# Mutating a nanobody against the sulfurtransferase TusA

Target, TusA from Pseudomonadota: MTDTPLPVPAGDIAVADTWDAGDMGCGALVSRLRRRLRAMPGQVLYMVTRDAGAPEDIPAWCRMTRNELLRYDAQAHGFWIRSRLDW

Starting nanobody (VHH): EVQLVESGGGLVQPGGSLRLSCAASGFTDNITYEAWYRQAPGKGRELVAGIFRGGVKFYADSVKGRFTISRDNAKNTLYLQMNSLRPEDTAVYYCAAFGRKSPGTWSSADYWGQGTLVTVSS

Predicted starting complex, target first:
């Protein structure tokens, strides 16, 4: 089975990994997001999610957990998140 | 402005339980996110549990299954039920509240309580 990285909108942010979270609810989403970010300290994840609450909840979660939201693209439903260094 | 007052900390044996409360007062109508943090001696402040706007809860891995965050909207009070306590849960626990975000802007944690000490020891 072939796993294809997400297309990342053009920009100046270097991305180490991509993840399509689909439409899973924010509880499950942030649990998996935390696990992914913990495996890539200091690196940027590009995540796509169509969960309706994500545009408000993901930025808040990033701030609450000391991870850095670098960019949000509403058209792509995409979030660029830099993982913190001190897990 | 918002004031947060924690209560419910104390000394408890390993395996025991405590319920922390955080009563909010003042201009709370723009508070949209709430969370519990803790700070152990010599460590930074870490997130313990939070509630998203829609009521969905999330937890640090170290407390999942043992702690439950909840909110009583009528009393404007946030709770943290802590079960199966361990010595490593010893910390000062803080309540935090985050205001309603204007489009295109982020706020820091707008308000913090003064903290309540939880000590888990024989």
């Amino acid at each position: 089975m072939t796993d294809t990285p997400l297309p990342v909108p053009a920009g100046d942010i270097a991305v180490a990994d991509t993840w399509d979270a689909g439409d899973m609810g924010c509880g499950a989403l942030v649990s998996r997001l935390r696990r992914r970010l913990r495996a890539m300290p200091g690196q940027v994840l590009y995540m796509v999610t169509r969960d309706a609450g994500a545009p408000e909840d993901i930025p808040a979660w990033c701030r609450m957990t000391r991870n850095e939201l670098l960019r949000y693209d509403a058209q792509a439903h995409g979030f660029w998140i830099r993982s913190r260094l001190d897990w | 402005e918002v004031q947060l007052v924690e209560s419910g900390g104390g000394l408890v044996q390993p395996g025991g339980s405590l319920r922390l409360s955080c009563a909010a007062s003042g201009f709370t109508d723009n508070i949209t996110y709430e969370a519990w943090y803790r700070q152990a001696p010599g460590k930074g402040r870490e997130l313990v549990a939070g509630i998203f706007r829609g009521g969905v809860k999330f937890y640090a891995d170290s407390v999942k299954g043992r702690f439950t965050i909840s909110r009583d909207n009528a009393k404007n009070t946030l709770y943290l039920q802590m079960n199966s306590l361990r010595p490593e849960d010893t910390a000062v626990y803080y309540c935090a509240a985050f205001g309603r975000k204007s489009p295109g802007t982020w706020s820091s944690a707008d308000y913090w309580g003064q903290g309540t000490l939880v000590t888990v020891s024989s």

The site lay mainly on TusA's helices, where C26, V30, A60, W61 and M64 offered nonpolar surface among acidic E56 and D57 and basic R34 and R63. The nanobody began with Y33, F52, F58 and F98 against this surface. Numbering runs sequentially along each chain and follows no antibody scheme.

All structures and effects on binding were computed with a model, not measured. Each design was built on the best design so far and compared with it.

## 1. Y33Q and R53Y

With Y33Q in CDR1 and R53Y in CDR2, the modelled interface deteriorated sharply. Binder Y33 had hydrogen-bonded to TusA's D57 and E56 backbone while resting on A60 and M64, and binder R53 had formed a salt bridge with E56. Losing the ring, the charge or both may have mattered, but the variant could not be placed reliably.

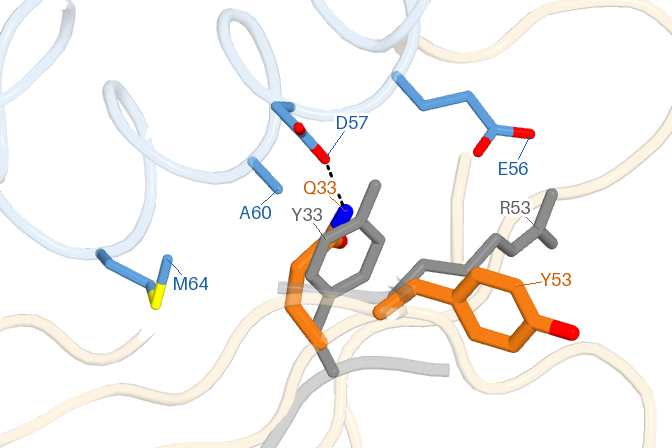
Y33Q and R53Y near target E56, D57, A60 and M64, with old side chains gray, new ones orange and target residues blue. These views use one predicted model apiece and draw its polar contacts as dashes; a bond that most other predictions lack is treated as absent in the text.

## 2. F98W

The CDR3 mutation F98W was predicted to be very harmful. The phenylalanine had lain against target R63 and M64, and no dependable binding geometry emerged with tryptophan. The larger ring may not have fitted that space.

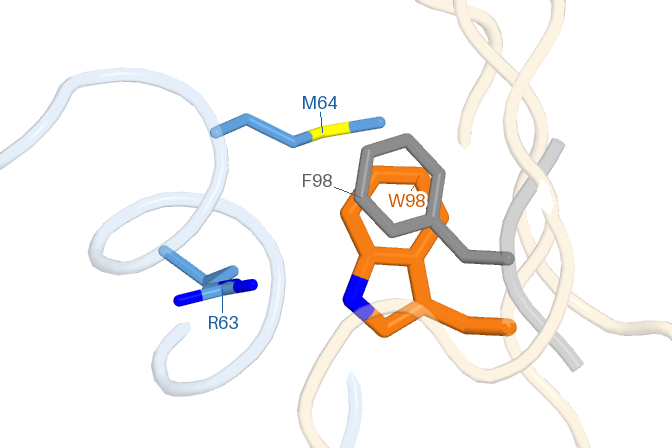
F98W beside target R63 and M64.

## 3. F52Y and K101S

Pairing F52Y in CDR2 with K101S in CDR3 gave a design that greatly underperformed in silico. Binder F52 had nestled among target C26, V30, D57, W61 and M64, whereas K101 had no stable partner. Burying a tyrosine hydroxyl among mostly nonpolar groups could be costly, although the variant's placement was too uncertain to show this.

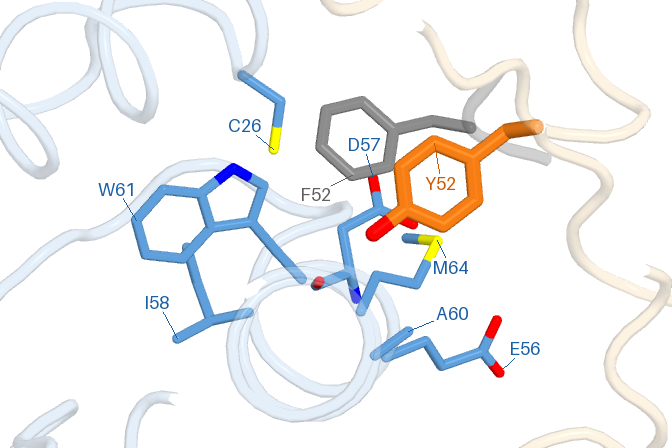
F52Y, overlaid on the earlier design's pose, among target C26, D57, W61 and M64.

## 4. F52Y and F58L

Together, F52Y and F58L were expected to hurt badly. Both CDR2 phenylalanines had contacted target V30, W61 and M64, so this design altered two sides of one hydrophobic cluster. It yielded no trustworthy complex, and the two effects could not be separated.

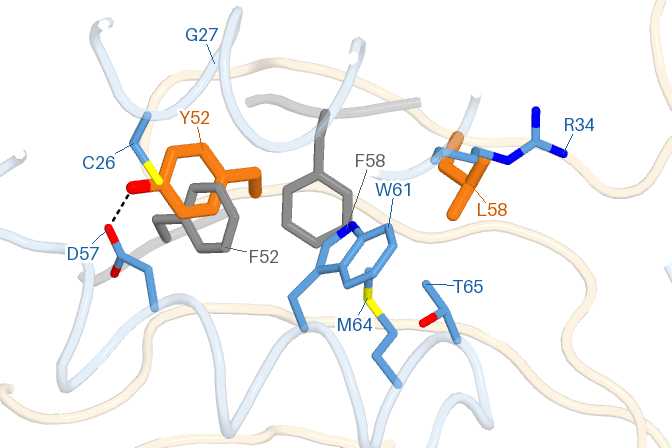
F52Y and F58L near target C26, D57, W61 and M64.

## 5. F52Y, W106P and S107W

The modelled interface deteriorated severely when F52Y was combined with W106P and S107W in CDR3. Binder W106 had only grazed target L69, as S107 had R63, and the new contacts could not be established. Every design containing F52Y had fared similarly, which cast suspicion on the tyrosine, though it was never tested alone.

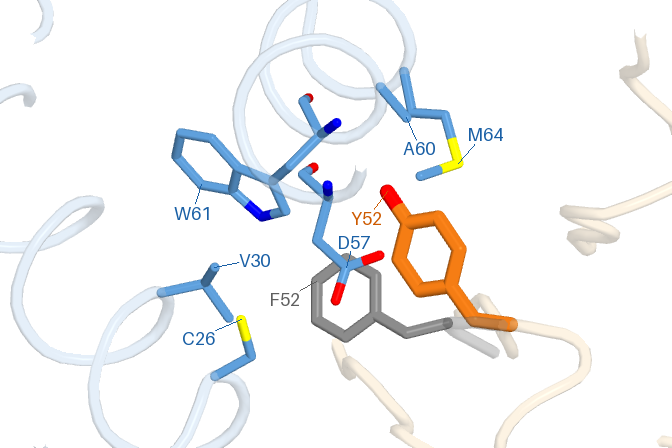
F52Y, superimposed on the earlier design's pose, with target C26, V30, W61 and M64.

## 6. Y33N and S108Y

A design carrying Y33N and S108Y underperformed in silico. Asparagine probably could not span target E56, D57, A60 and M64 as tyrosine had. In CDR3, S108 had bonded to target R63 through its backbone, which a bulky side chain might displace. Without a reliable pose, both explanations remained tentative.

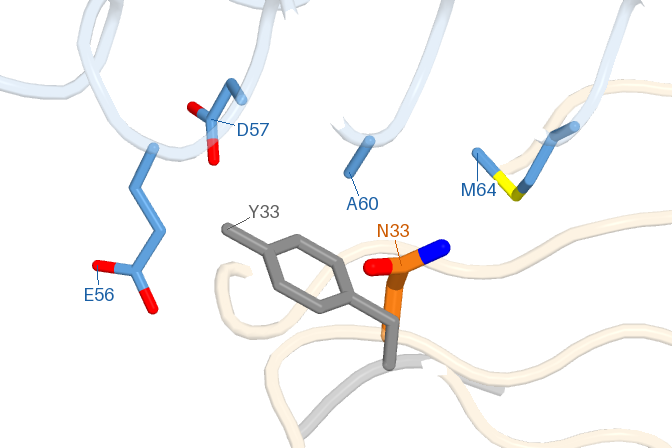
Y33N facing target E56, D57, A60 and M64.

## 7. F52L

On its own, F52L improved the modelled interface, and it was carried forward. Leucine kept the contacts with target V30 and W61 but gave up C26, D57 and M64. Binder V56 now reached target C26, and Y33 leaned on E56. Meanwhile, binder F58 left V30, and hydrogen bonds from binder K64 to S31 and S108 to R63 disappeared. A smaller, still hydrophobic side chain may have let the surfaces settle together more comfortably.

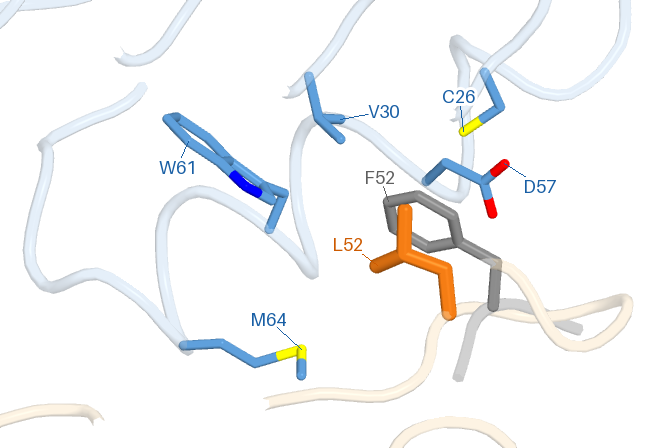
F52L amid target C26, V30, D57, W61 and M64.

## 8. F58M

Added to the F52L design, F58M was predicted to be harmful. The phenylalanine had covered target W61, M64 and T65, and methionine lost T65. Binder L52 gained target M64, but Y33 no longer pressed against E56 and D57. A flexible chain seemed a poor substitute for the flat ring.

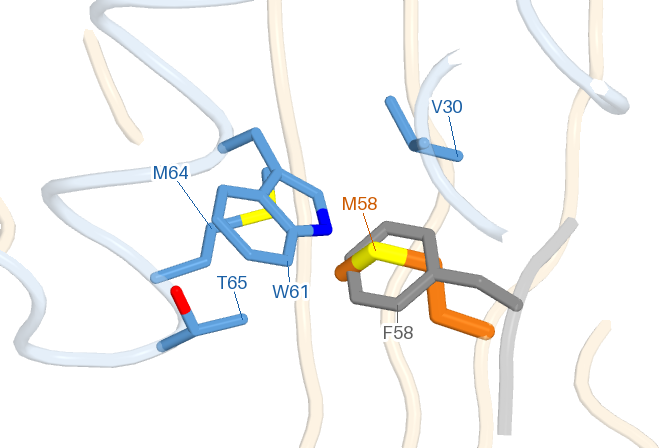
F58M near target W61, M64 and T65.

## 9. Y33L

The single mutation Y33L was expected to hurt. Leucine preserved the nonpolar contacts with target A60 and M64 but, lacking a hydroxyl, lost the hydrogen bonds to D57 and the E56 backbone. Binder F98 also parted from M64. In this setting, nothing appeared to compensate for those losses.

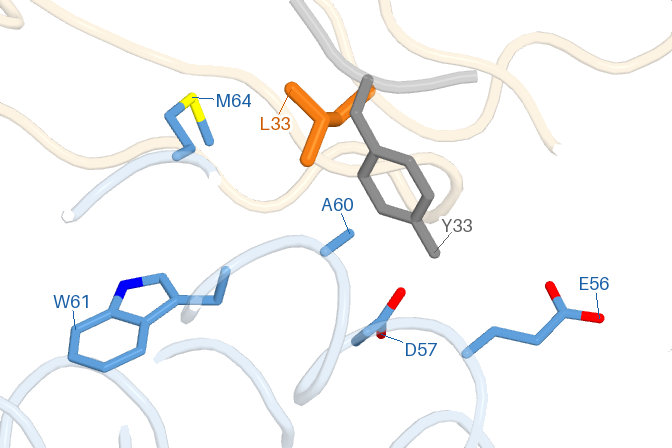
Y33L alongside target E56, D57, A60 and M64.

## 10. F58E

With F58E, the modelled interface deteriorated. Glutamate retained the ring's contacts with target W61, M64 and T65, adding a salt bridge to R34 and a hydrogen bond to W61. However, binder Y33 lost its hydrogen bond to D57 and its packing against E56 and D57. Attractive local gains may have been outweighed by disruption elsewhere, or by the cost of partly burying a charge.

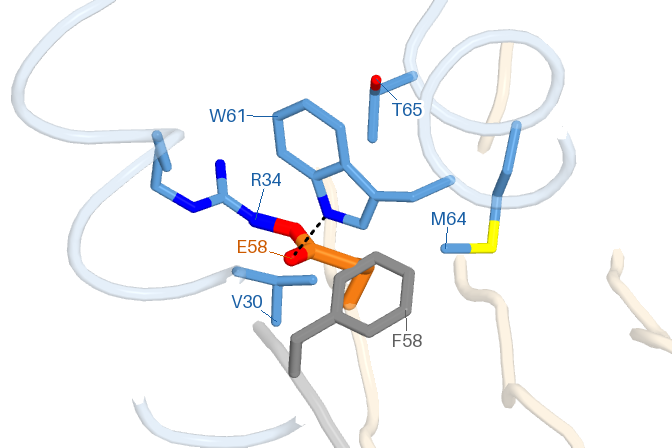
F58E with target R34, W61, M64 and T65.

## 11. F58D and A109I

The combination of F58D and A109I was predicted to be harmless, but offered no advantage and was not kept. Like glutamate, aspartate paired with target R34 and hydrogen-bonded to W61, though the shorter chain let go of M64 and T65. Binder Y33 traded contacts with D57 for R63 and M64, and binder A35 met M64. CDR3 position 109 had no consistent contact before or after. Gains and losses apparently balanced.

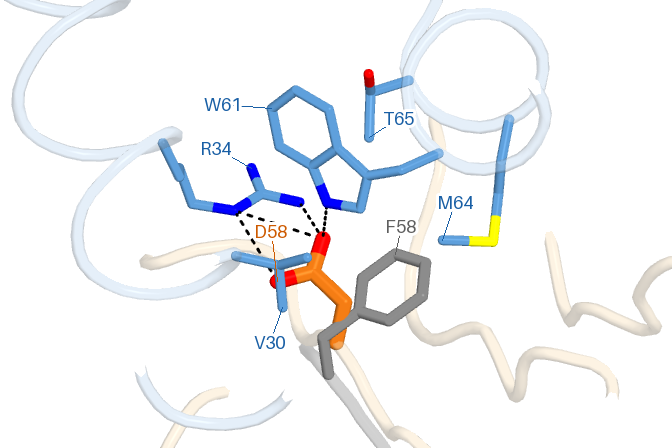
F58D near target R34, W61 and M64.

## 12. Y33A, F58D and W106F

The design combining Y33A, F58D and W106F outperformed the best design so far in silico, and all three mutations were retained. Binder D58 again engaged target R34 and W61. A33 gave up the tyrosine's hydrogen bonds and only brushed A60 and M64. F106 settled against target R66, N67 and E68, whereas tryptophan had made no lasting contact.

Binder A35 and L47 closed onto target M64, and L52 exchanged V30 for D57, while salt bridges from binder R53 to E56 and D61 to R34 were lost. Removing Y33 may have suited the arrangement around D58, or F106 may have supplied the gain; no design separated these possibilities.

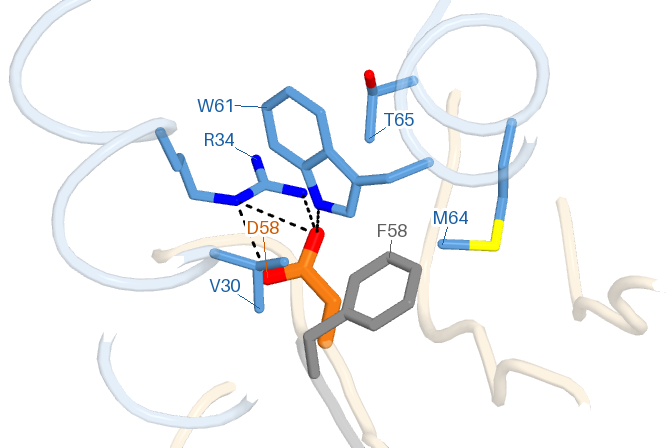
F58D among target V30, R34, W61, M64 and T65.

## 13. D29S

The CDR1 mutation D29S left the modelled interface essentially unchanged and was not adopted. Neither aspartate nor serine made a persistent contact with TusA, which probably explains why removing the charge mattered so little.

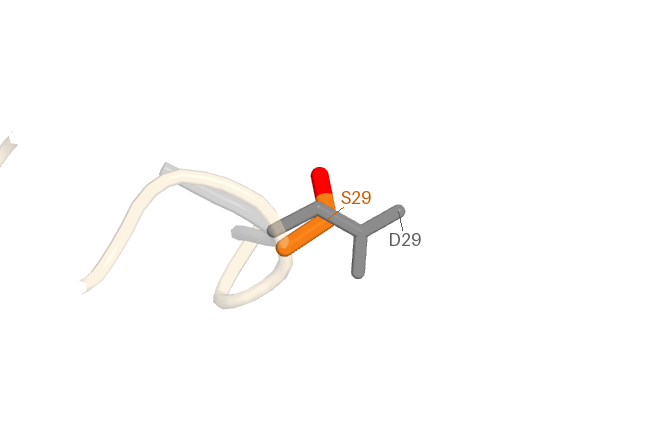
D29S, with no target residue near enough to draw.

## 14. G54S, K101L and S107E

Introducing G54S, K101L and S107E was expected neither to help nor to hurt, and the design was set aside. In CDR2, serine formed a hydrogen bond to target D57 where glycine had no partner. In CDR3, K101's packing and S107's hydrogen bond, both involving target R63, dwindled to glancing contacts. Even the new glutamate formed no salt bridge with that arginine. A gain in one loop may have offset losses in the other.

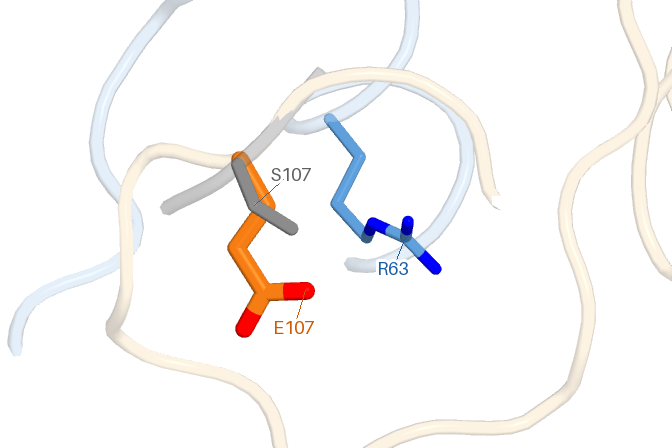
S107E next to target R63.

## 15. L52A and F98V

Shrinking two side chains through L52A and F98V was predicted to be strongly harmful. Binder L52 had fitted against target D57, A60 and W61, but alanine hardly reached the surface. V98 kept target R63 and lost M64, as binder A35 also lost M64. New contacts from binder A33 to M64, and from G54 and V56 to D57, apparently could not replace the missing hydrophobic bulk.

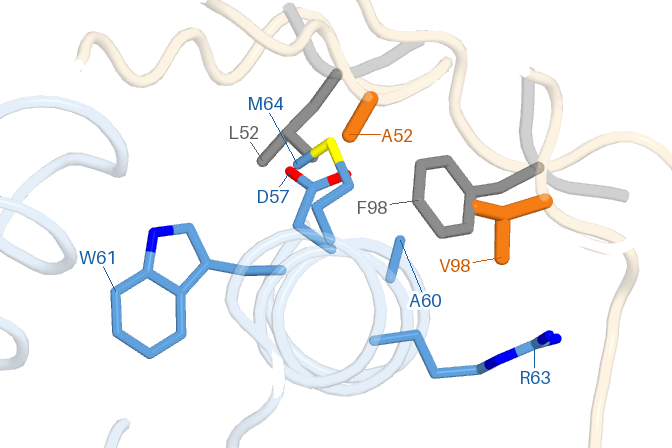
L52A and F98V opposite target D57, A60, W61, R63 and M64.

## 16. G50Y, L52G and A109L

With G50Y, L52G and A109L, the nanobody underperformed by a wide margin in silico. Binder G50 had only skimmed target M64, as A109 had R63. Glycine at 52 removed the side chain that met D57, A60 and W61, while tyrosine at 50 may have crowded M64. No convincing complex emerged to test either explanation.

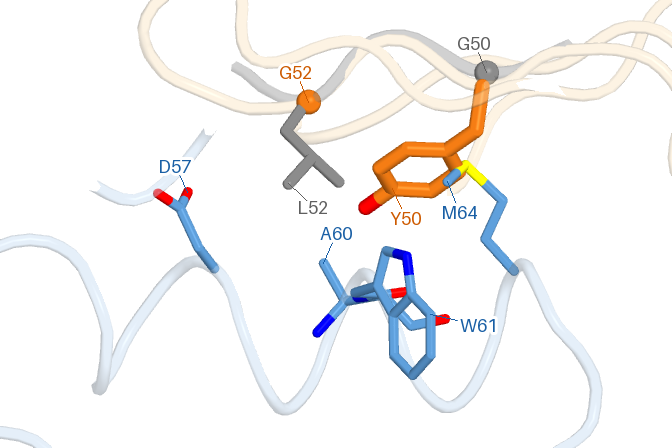
L52G and G50Y, placed on the earlier design's pose, near target D57, A60, W61 and M64.

## 17. I51V and K101W

The pair I51V and K101W performed about as well in silico as the best design so far and was not retained. Binder position 51 stayed in marginal contact with target M64. W101 extended lysine's contact with target R63 to P59 and L69. Binder R53 replaced R100 as the salt-bridge partner of E56, and T105 met R63 as S107 lost its hydrogen bond there. The broader contact brought no evident net benefit.

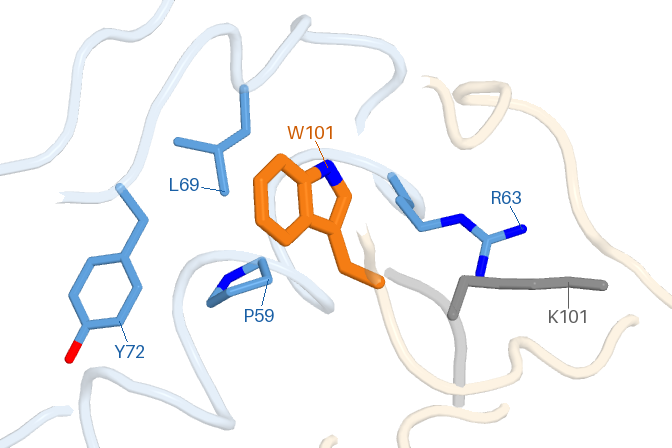
K101W beside target P59, R63, L69 and Y72.

## 18. E34R and G54S

The binder mutations E34R and G54S were predicted to be helpful together, and both were kept. S54 again added a hydrogen bond to target D57, this time with K101 and S107 intact, and binder P103 gained contact with target L69. Binder position 34, in CDR1, scarcely met target M64 before or after. The serine offered the clearer explanation, but a contribution from the charge reversal could not be excluded.

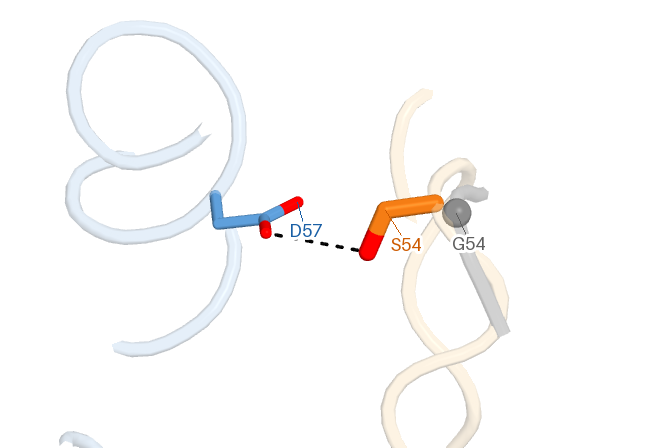
G54S with target D57.

## The final design

Design 18 was the best overall and far outperformed the starting nanobody in silico. It carried Y33A, E34R, F52L, G54S, F58D and W106F, and its interface was predicted with confidence.

Final sequence: EVQLVESGGGLVQPGGSLRLSCAASGFTDNITARAWYRQAPGKGRELVAGILRSGVKDYADSVKGRFTISRDNAKNTLYLQMNSLRPEDTAVYYCAAFGRKSPGTFSSADYWGQGTLVTVSS

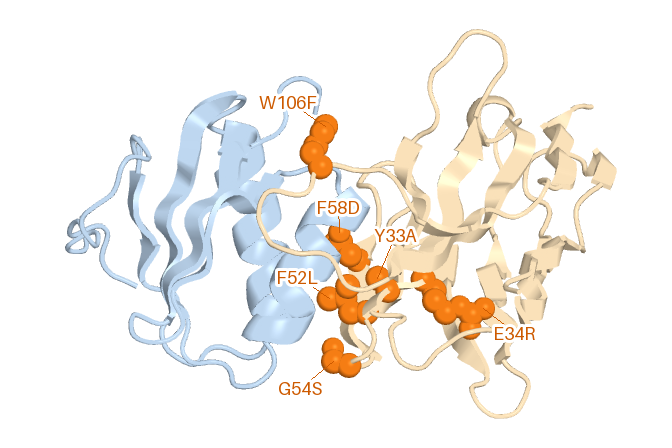
The final complex, with TusA pale blue, the nanobody pale orange and side chains that differ from the start shown as orange spheres.

## What TusA wants from a binder

The predictions favored a well-fitted hydrophobic center over target A60, W61 and M64, supplied by binder A35, L47, L52 and F98. Leucine at 52 was the only improvement isolated by a single mutation. Designs with tyrosine, alanine or glycine there fared much worse, although each carried other changes. At 98, phenylalanine was preferred to tryptophan, and valine appeared only in a poorly rated pair.

Around that center, the predictions favored designs with short polar side chains: aspartate at binder 58 for target R34 and W61, and serine at 54 for D57. Context mattered, since D58 was part of an improvement only alongside A33 and F106, the latter lying against target E68. As single changes, methionine or glutamate at 58 and leucine at 33 were disfavored.

Finally, the favored design surrounded target R63 with CDR3, through packing from F98 and K101, hydrogen bonds from S107 and the backbones of G99 and S108, and a salt bridge from D110. Binder R100 paired with target E56, while P103 and the G104 backbone held L69. Overall, the predictions favored keeping this polar network and avoiding either crowding or hollowing out the hydrophobic center.